# Substitutions in a nanobody against a YbaK/EbsC family protein

The target is a YbaK/EbsC family protein from *Weissella confusa*, and the binder is a nanobody, numbered sequentially along the chain shown.

Target sequence: MIAGYAGTRTKTLLLNNSNKTEYYLVVMSDNVRLDLKKFQSTVQSTRLSMASPERLKIKLGVTPGSVSIFGLLNNVDHDVHVYFDEQIVSTETLVFHPNDNTQTWFIKTGDVMKFVQEMGFEPNVVAL

Starting nanobody sequence: EVQLVESGGGLVQAGGSLRLSCVASGISSGLDNMAWYRQPPGNERDWVATITNKNITYADSVKGRFTVSRDNAKNTLYLQMNSLEPEDTATYYCWDYIEGIWGQGTLVTVSS

Backbone model:
């Protein structure tokens, strides 16, 4: 139970395929674990793994503790494919922790989705 | 003010079809960034489909049977439901996640 919060707590993960030609930014509820095999099937990708710290820095300009959709500002190649879990899209407010123990951001779901679109990315919605 | 009104629900036998409508009023842009959800009796709301500016995505349980479409001239989002099953029984809601507005819902009952 998330006491005192009005929104849905989220986490953000960056994945890449084995040859690092495709990247996937996944935004989902922080209380569930991503099923990589299911996600691979959903996006019809080869084997996926968590992006290394080097890939995070190159693609999003972030470190492992600070992955967020706002890193899309740094993705100049536009080679990151953005995915939102349908469970979080059904709520009005999303909660982000850009640094795990220092900041909490409450952002309307619509503003998050609009930000992704304005940066030139498609905010795909799937069941994760 | 923005309002979403769903209609088209009713009683239908398994294998049948229905088309739901969601009329949006007070919206100045097109019908992008919306979704269909459903709430089976006694259960939580389940995702059905989402339309964004470039894509439409569907829950696995409805792929191939349900189709989302829109008529921007009428400010109406549609959900065409074919090959209905008793498990599709639910109140269906449209959701505008940009405006943060739910419709009132329309009940679909699928009998065997």
């Amino acid at each position: 139970m998330i006491a005192g919060y009005a929104g849905t707590r989220t986490k953000t993960l960056l994945l890449n395929n084995s040859n690092k030609t495709e990247y996937y930014l996944v935004v989902m509820s922080d209380n569930v674990r991503l099923d990589l095999k299911k996600f691979q099937s959903t996006v019809q990708s080869t084997r996926l793994s968590m992006a290394s710290p080097e890939r995070l820095k190159i693609k999003l300009g972030v470190t492992p503790g600070s992955v967020s959709i706002f890193g899309l500002l740094n993705n100049v190649d536009h080679d990151v494919h953005v995915y939102f879990d349908e469970q979080i899209v059904s709520t009005e407010t999303l909660v982000f922790h850009p640094n795990d123990n220092t900041q909490t951001w409450f952002i309307k779901t619509g503003d998050v989705m609009k930000f992704v679109q304005e940066m030139g990315f498609e905010p795909n919605v799937v069941a994760l | 003010e923005v309002q979403l009104v769903e209609s088209g629900g009713g009683l239908v036998q398994a294998g049948g079809s229905l088309r739901l409508s969601c009329v949006a009023s007070g919206i100045s842009s097109g019908l992008d960034n919306m979704a269909w959800y459903r709430q089976p009796p006694g259960n939580e709301r389940d995702w059905v489909a989402t339309i964004t500016n470039k894509n439409i995505t569907y829950a696995d349980s409805v792929k191939g049977r349900f189709t989302v479409s829109r008529d921007n001239a009428k400010n109406t989002l549609y959900l065409q439901m074919n090959s209905l099953e008793p498990e599709d029984t639910a109140t269906y809601y449209c959701w505008d996640y940009i405006e943060g507005i739910w419709g009132q819902g329309t009940l679909v009952t699928v009998s065997s």

All structures and all changes in binding described here are computed; none has been measured.

## T50V and K54G

Both substitutions fall in CDR2. Thr50 of the binder rests against the target's Val125, and Lys54 lies along the target's Glu122. The variant replaces the first with valine and the second with glycine.

If both go ahead, the best design so far is predicted to remain the better binder of the target, by a wide margin. It stays unchanged. Neither new residue has a placement that can be trusted. One likely factor is the loss of lysine's positive charge beside the acidic Glu122, though the pair does not separate this from the change at Thr50.

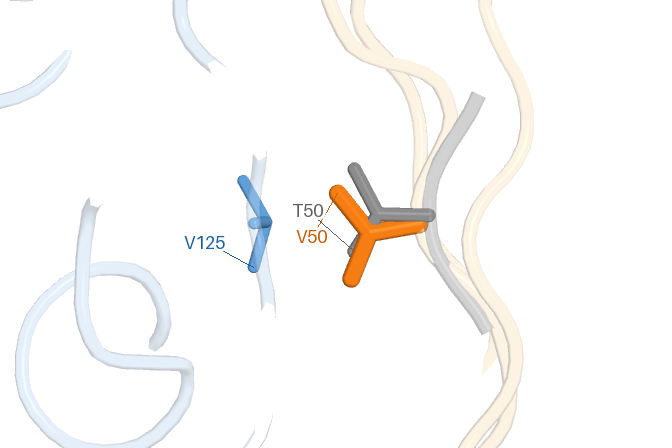
Close-up of T50V, the variant laid onto the earlier design's pose, with the old side chain in gray, the new one in orange and the target's Val125 in blue. The close-ups each come from a single predicted structure, whose polar contacts are dashed; only those that persist from model to model count as bonds in the text.

## N33R and G100S

In CDR1, Asn33 hydrogen-bonds to the target's Gln117. In CDR3, Gly100 has only a marginal contact with the target's Glu92. Here they become arginine and serine.

Next to the best design so far, this variant is predicted to bind the target about equally well, so the earlier design is kept. Arg33 finds no lasting partner on the target, while Ser100 now sits against Glu92. The small gain at one end may offset the lost hydrogen bond at the other.

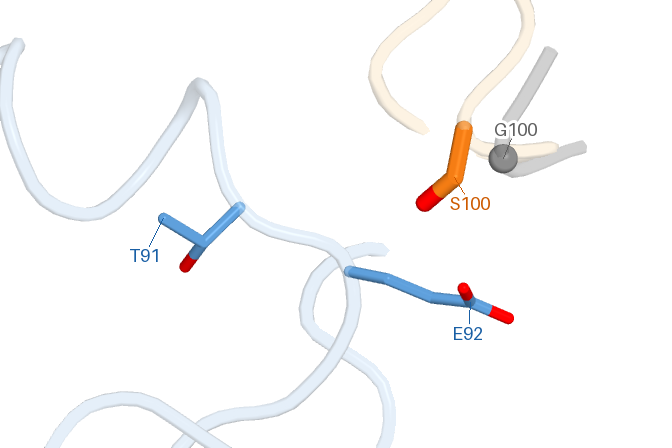
Close-up of G100S, with the target's Thr91 and Glu92.

## N53H and N55K

Two CDR2 asparagines change. Asn53 has slight contact with the target's Gln117 and Glu122; Asn55 lies against Glu122 and hydrogen-bonds to the target's Asn124. Histidine and lysine take their places.

Taken together, N53H and N55K are probably a neutral change, as far as the prediction goes, and the design carried forward stays the same. His53 keeps a faint contact with Glu122. Lys55 gives up its contact with Glu122 but retains the hydrogen bond to Asn124, which may be why little is lost.

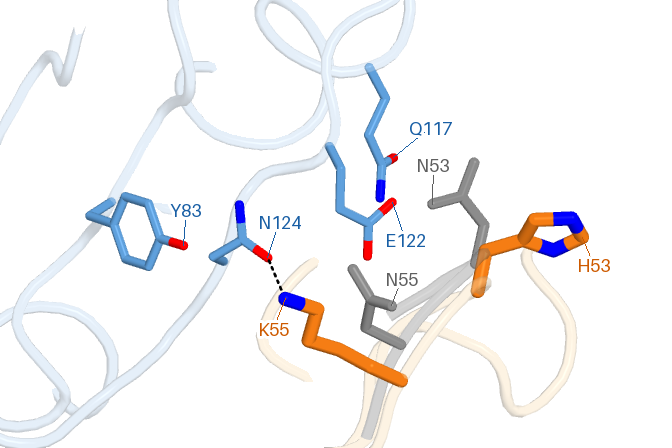
Close-up of N55K and N53H, with the target's Gln117, Glu122 and Asn124.

## N55T and Y97F

Asn55, with its contacts to Glu122 and Asn124, is replaced by threonine. In CDR3, Tyr97 lies against the target's Val89 and Met113, and its backbone pairs with that of Gly110; it becomes phenylalanine.

The two substitutions are expected to weaken the complex with the target severely, and the best design so far stands. No dependable position emerges for either new residue. Threonine lacks the amide group of asparagine, a plausible cost at position 55. The earlier contacts of Tyr97 show no role for its hydroxyl, so they do not explain any harm from Y97F.

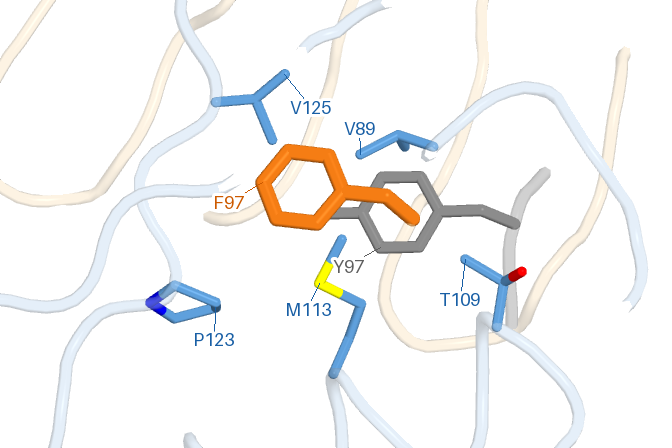
Close-up of Y97F, with the target's Val89, Thr109, Met113 and Val125.

## N53G and Y97Q

Asn53, which has only slight contact with Gln117 and Glu122, becomes glycine. Tyr97, set against Val89 and Met113, becomes glutamine.

Compared with the best design so far, the modelled variant is much worse, and it is not carried forward. The prediction leaves both residues without a credible arrangement on the target. Glutamine is polar where tyrosine offers an aromatic ring to two hydrophobic side chains, so Y97Q is the likelier source of trouble, though the pairing leaves this unproven.

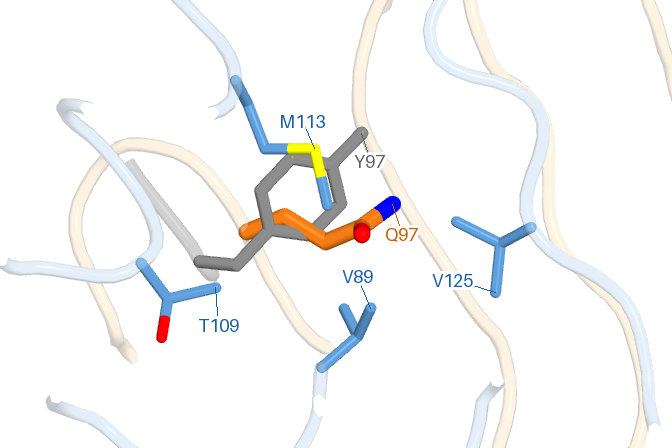
Close-up of Y97Q, with the target's Val89, Thr109, Met113 and Val125.

## T52N and T57V

Both threonines are in CDR2. Thr52 hydrogen-bonds to Glu122; Thr57 touches Val125, and its side chain hydrogen-bonds to that residue's backbone. They become asparagine and valine.

This pair is expected to leave affinity for the target roughly intact, and the earlier design is retained. Asn52 contacts Glu122 and hydrogen-bonds to Asn124 and the backbone of Pro123, while Val57 shifts to Val126. Asn53 also gains hydrogen bonds to Glu122. Against this, Asn55 loses its contact with Glu122, and Tyr97 and Ile98 lose theirs with Gly110. The gains and losses appear to cancel.

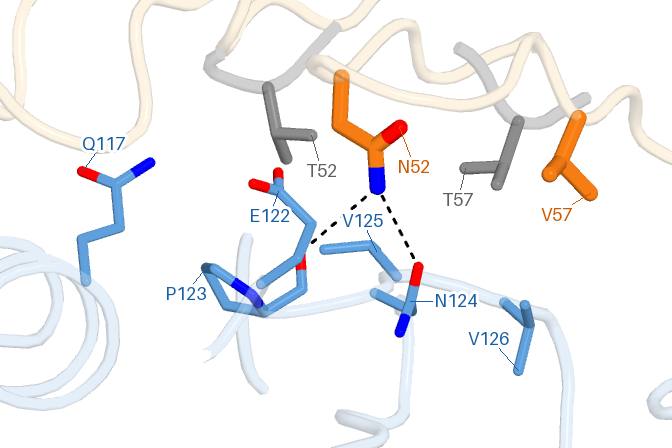
Close-up of T52N and T57V, with the target's Glu122, Pro123, Asn124, Val125 and Val126.

## N55Y and T57L

Asn55 becomes tyrosine, and Thr57 becomes leucine. The original residues contact Glu122 and Asn124 in one case and Val125 in the other.

If this variant goes ahead, the best design so far is predicted to be the better binder by far, and it remains the reference. Neither replacement settles into a reliable position. Both are larger than the residues they replace, and leucine cannot make the side-chain hydrogen bond of Thr57; crowding and lost polarity are both plausible causes.

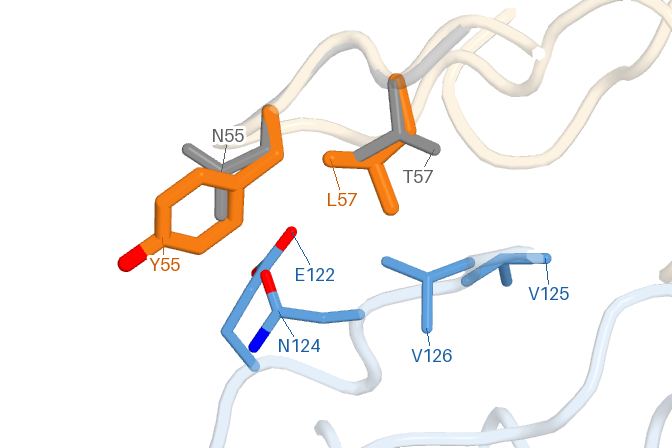
Close-up of N55Y and T57L, the variant laid onto the earlier design's pose, with the target's Glu122, Asn124, Val125 and Val126.

## W95Y and Y97G

Two CDR3 aromatics change. The side chain of Trp95 hydrogen-bonds to the backbone of the target's Val89 and rests on Ser90. Tyr97 covers Val89 and Met113. They become tyrosine and glycine.

Next to the best design so far, the variant is predicted to bind the target far worse, and nothing is carried over. No convincing interface position is found for either residue. Glycine has no side chain to cover Val89 and Met113, which probably matters; the share due to W95Y cannot be told.

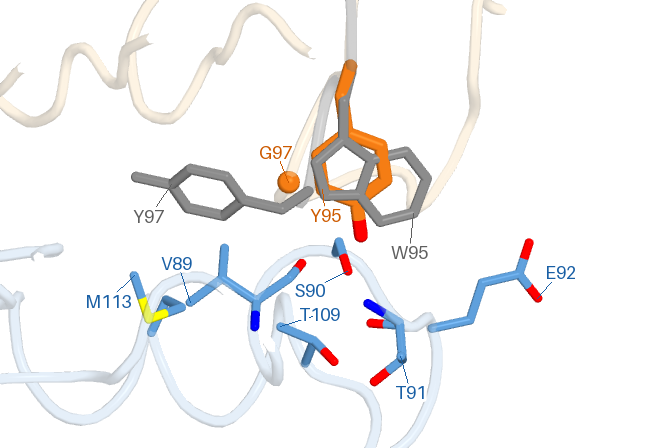
Close-up of Y97G and W95Y, the variant laid onto the earlier design's pose, with the target's Val89, Ser90, Glu92 and Met113.

## N55S and G100D

Asn55, with its hydrogen bond to Asn124, becomes serine. Gly100, at the margin of the interface near Glu92, becomes aspartate.

The prediction marks this combination as probably a much poorer binder, and the best design so far is kept. The modelled positions of both residues are too uncertain to interpret. Aspartate would put a negative charge near the target's own acidic Glu92, and serine is shorter than asparagine; either could contribute.

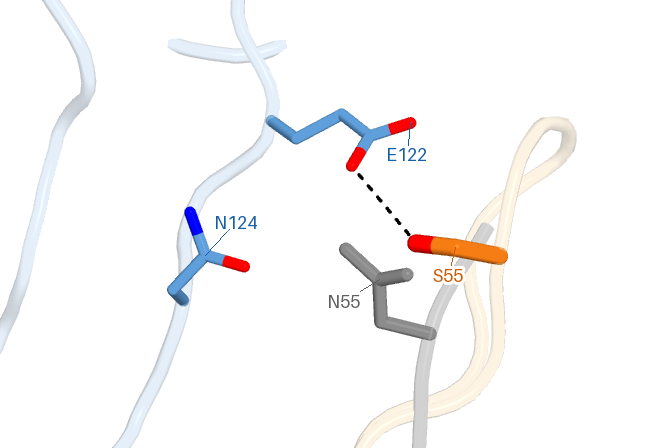
Close-up of N55S, with the target's Glu122 and Asn124.

## N55D and T57L

Asn55 now becomes aspartate, close to it in size but negatively charged. T57L appears again, replacing the threonine that hydrogen-bonds to the backbone of Val125.

Together they are expected to weaken the complex with the target drastically, so the design does not change. Once more, neither residue is placed with any certainty. Repulsion between Asp55 and Glu122 is a reasonable inference, but T57L is present in both of its variants with a large predicted loss and may share the blame.

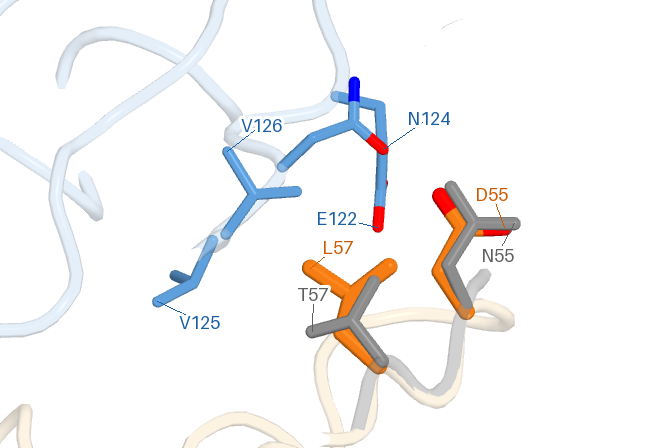
Close-up of T57L and N55D, the variant laid onto the earlier design's pose, with the target's Glu122, Asn124, Val125 and Val126.

## Y97W and I98L

Neighbouring CDR3 residues change. Tyr97, against Val89 and Met113, becomes tryptophan; Ile98, which touches the target's Gly110, becomes leucine.

Relative to the best design so far, the computed outcome is far worse, and the variant is set aside. The model gives no trustworthy contacts for either position. Tryptophan keeps the aromatic character but is larger than tyrosine, so limited room is a possible cause, with I98L not excluded.

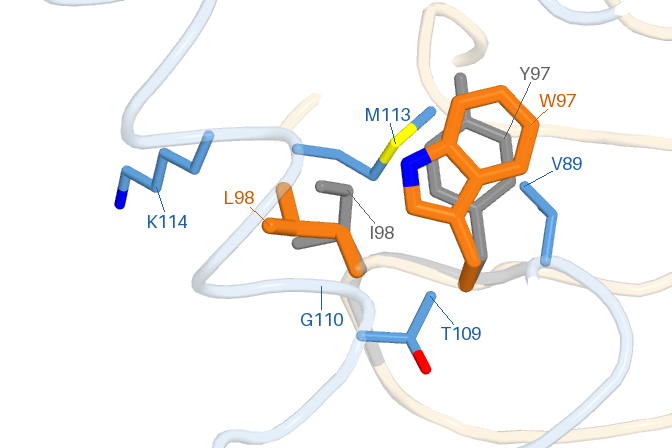
Close-up of Y97W and I98L, the variant laid onto the earlier design's pose, with the target's Val89, Gly110, Met113 and Lys114.

## T50R and N53E

Thr50, beside Val125, becomes arginine. Asn53, on the edge of Gln117 and Glu122, becomes glutamate.

In the nanobody, this pair is expected to lower affinity for the target sharply, and the earlier design stays in place. Both new side chains lack a dependable location. Arginine brings bulk and charge to a hydrophobic neighbour, while glutamate brings a negative charge towards Glu122; both are unfavourable on simple grounds, and the variant cannot rank them.

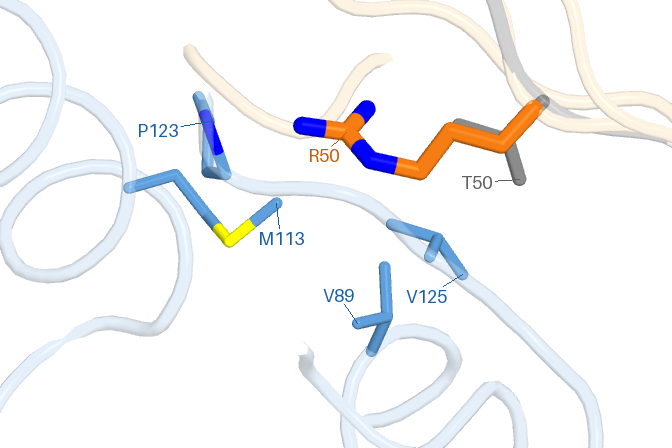
Close-up of T50R, the variant laid onto the earlier design's pose, with the target's Val89, Met113, Pro123 and Val125.

## T52G and I98L

Thr52, which hydrogen-bonds to Glu122, becomes glycine. Ile98, in contact with Gly110, becomes leucine.

If both substitutions go ahead, the best design so far is predicted to be outperformed as a binder of the target. The variant therefore becomes the new best, carrying Gly52 and Leu98. Gly52 has only slight contact with Glu122, but Asn53 now hydrogen-bonds to that residue through both backbone and side chain. Asn55 loses its contact there, and Leu98 reaches Met113 and Lys114. The smaller residue at 52 may let its neighbour closer, though the gain belongs to the pair.

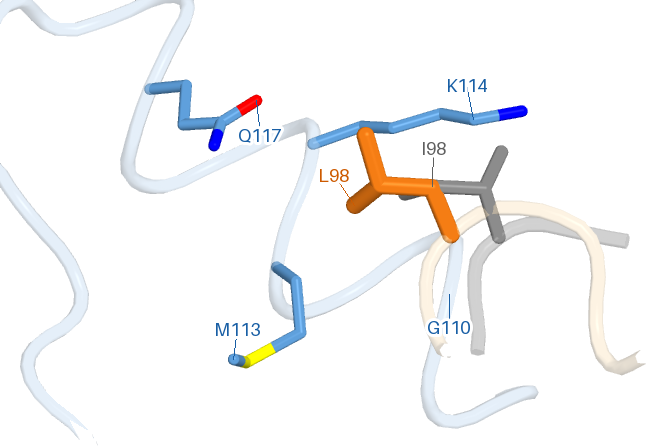
Close-up of I98L, with the target's Gly110, Met113, Lys114 and Gln117.

## T50M and L98Q

Thr50, still against Val125, becomes methionine. The newly introduced Leu98, against Met113 and Lys114, becomes glutamine.

Next to the best design so far, this variant is predicted to bind the target far worse, and Thr50 and Leu98 are retained. No firm placement is obtained for either replacement. Glutamine is a polar substitute for a side chain that meets Met113, and methionine is longer than threonine; the two effects remain entangled.

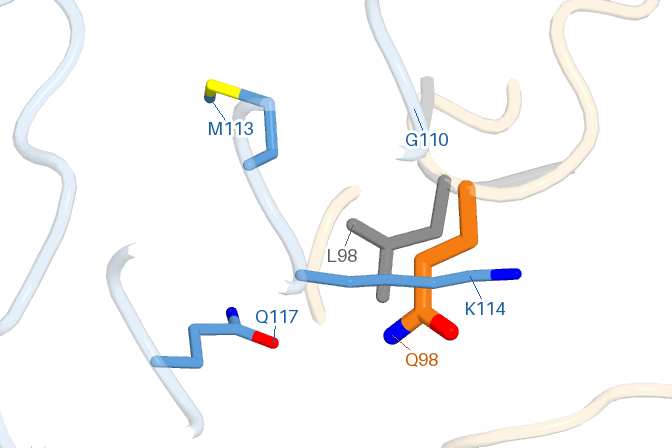
Close-up of L98Q, the variant laid onto the earlier design's pose, with the target's Gly110, Met113, Lys114 and Gln117.

## N53R and L98I

Asn53, now hydrogen-bonded to Glu122 through backbone and side chain, becomes arginine. Leu98 returns to the original isoleucine.

This is probably a better binder, by prediction, and it becomes the best design so far, with Gly52, Arg53 and Ile98. Arg53 keeps only the backbone hydrogen bond to Glu122, while Ile98 holds the contacts with Met113 and Lys114. Trp47 and Tyr97 gain contact with Val125, and Asn55 adds a backbone hydrogen bond to Glu122. Arginine's positive charge plausibly suits the surroundings of Glu122.

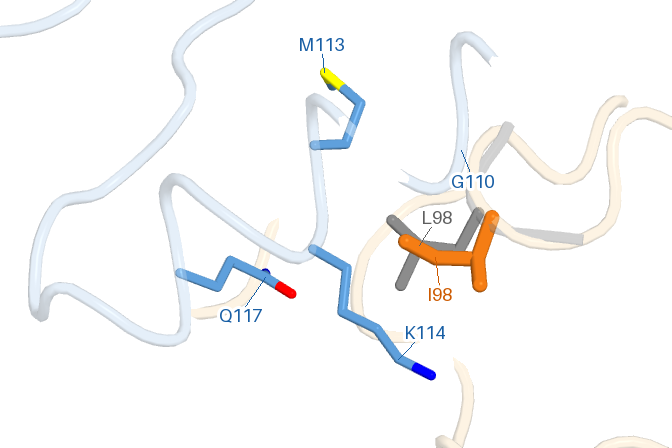
Close-up of L98I, with the target's Gly110, Met113, Lys114 and Gln117.

## N33Y and K54N

Asn33, hydrogen-bonded to Gln117, becomes tyrosine. Lys54, which lies against Glu122 and hydrogen-bonds to it through its backbone, becomes asparagine.

The two substitutions are expected to weaken the complex with the target, and the best design so far is kept. Yet contacts increase in places: Tyr33 meets Gln117, Glu122 and Pro123 and hydrogen-bonds to Glu122, as does Asn54. Asn55 loses its backbone hydrogen bond. The missing positive charge at position 54 may outweigh the additions.

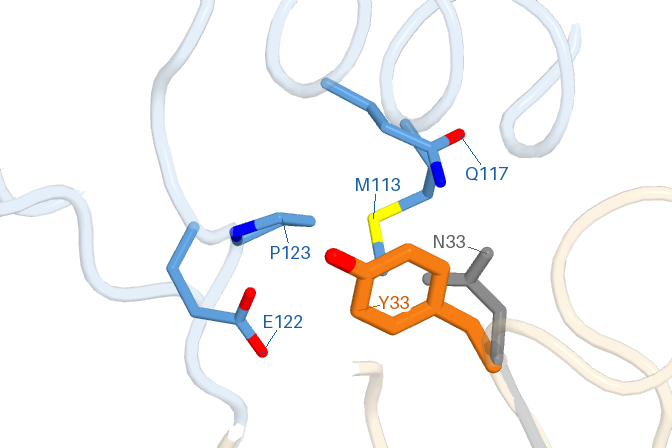
Close-up of N33Y, with the target's Met113, Gln117, Glu122 and Pro123.

## R53Y and Y97D

Arg53, with its backbone hydrogen bond to Glu122, becomes tyrosine. Tyr97, now against Val89, Met113 and Val125, becomes aspartate.

Measured against the best design so far, the predicted result is far worse, and neither substitution is adopted. The model cannot fix either residue at the interface. A charged aspartate among three hydrophobic side chains is the simplest explanation, although R53Y also removes a positive charge near Glu122.

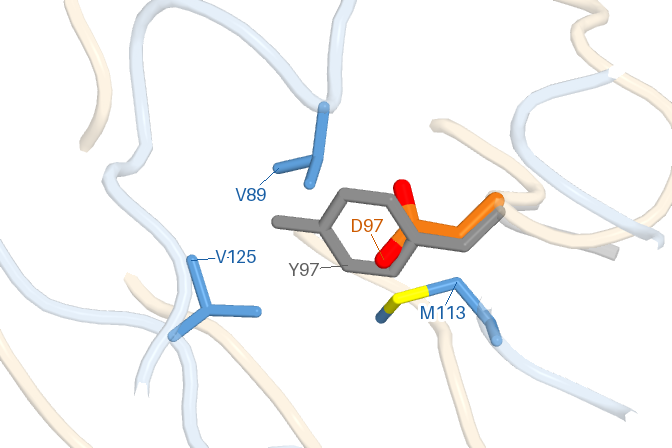
Close-up of Y97D, the variant laid onto the earlier design's pose, with the target's Val89, Met113 and Val125.

## T57N and Y97I

Thr57, which touches Val125 and Val126 and hydrogen-bonds to the backbone of Val125, becomes asparagine. Tyr97, against Val89, Met113 and Val125, becomes isoleucine.

In the nanobody, this pair is expected to raise affinity for the target, and both residues are carried forward. The gain is not obvious from the contacts: Asn57 keeps only Val126, Ile97 keeps Val89 and Met113, and Trp47 loses Val125. Isoleucine is at least a good hydrophobic match for the residues it still meets.

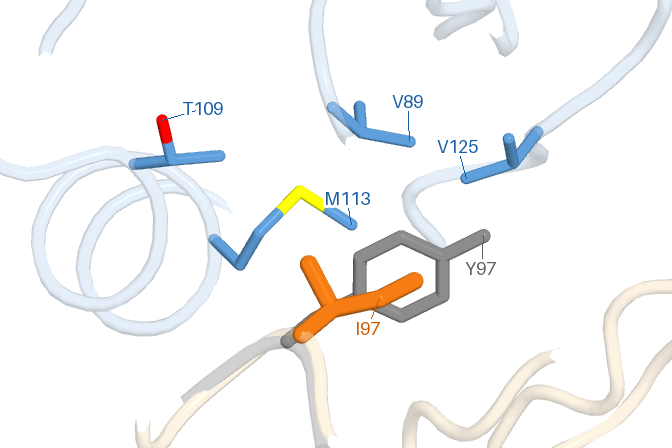
Close-up of Y97I, with the target's Val89, Thr109, Met113 and Val125.

## R53M and I97L

Arg53, which touches Gln117 and hydrogen-bonds to Glu122 through its backbone, becomes methionine. Ile97, against Val89 and Met113, becomes leucine.

If this variant goes ahead, the best design so far is predicted to remain the better binder by a wide margin. Met53 reproduces both contacts of Arg53, but without the positive charge. Leu97 keeps Val89 and loses Met113. These differences point in the right direction but seem too small to account for so large a drop.

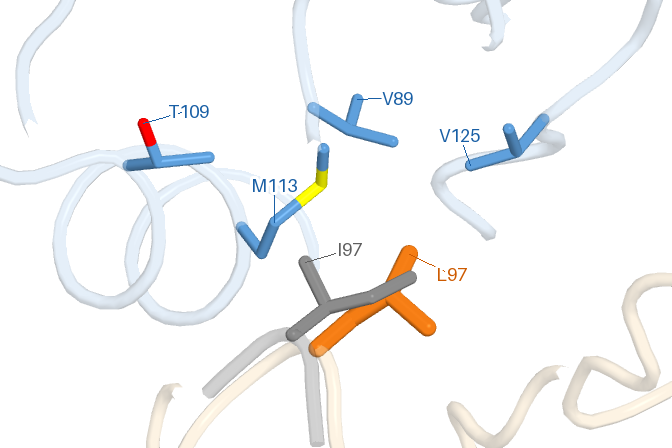
Close-up of I97L, with the target's Val89, Thr109, Met113 and Val125.

## The final design

The best design overall is the one reached with T57N and Y97I. It differs from the start by T52G, N53R, T57N and Y97I, and is predicted to bind far better.

Final nanobody sequence: EVQLVESGGGLVQAGGSLRLSCVASGISSGLDNMAWYRQPPGNERDWVATIGRKNINYADSVKGRFTVSRDNAKNTLYLQMNSLEPEDTATYYCWDIIEGIWGQGTLVTVSS

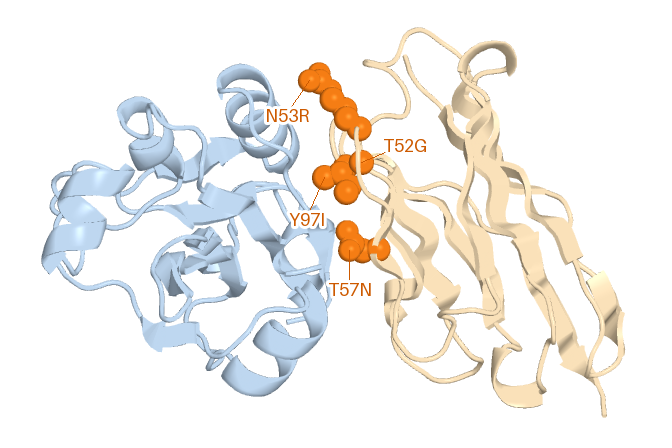
The whole final complex, with the target in pale blue, the binder in pale orange and the side chains that differ from the start as orange spheres.

## What this target wants from a binder

The predictions favor a CDR3 that presents a well-fitted hydrophobic side chain at position 97 to the target's Val89 and Met113. Isoleucine and tyrosine serve there; phenylalanine, tryptophan, leucine, glutamine, glycine and aspartate all occur in variants with large predicted losses, each alongside another substitution. Position 98 accepts isoleucine or leucine near Met113 and Lys114, while glutamine appears only in a failing pair. Trp95, bonded to the backbone of Val89, is best left alone, on the evidence of one paired variant.

Around the acidic Glu122, CDR2 favors positive or neutral polar residues. Lys54 is worth keeping, since both variants without it are predicted to be worse. Arginine suits position 53, and glycine is acceptable at 52. Asn55 reaches Asn124; lysine is tolerated there, whereas serine, threonine, tyrosine and aspartate accompany large losses. Added negative charge is best avoided here, and near Glu92 too.

Beside Val125 and Val126, Thr50 should stay, because valine, methionine and arginine all come with severe predicted losses. Position 57 takes asparagine, threonine or valine, but leucine is a poor prospect. In CDR1, Asn33 contacts Gln117 but has no demonstrated better replacement. Finally, the number of contacts is a weak guide: N33Y with K54N adds several and is still predicted to bind worse. Since the substitutions are tested in pairs, most of these preferences remain provisional.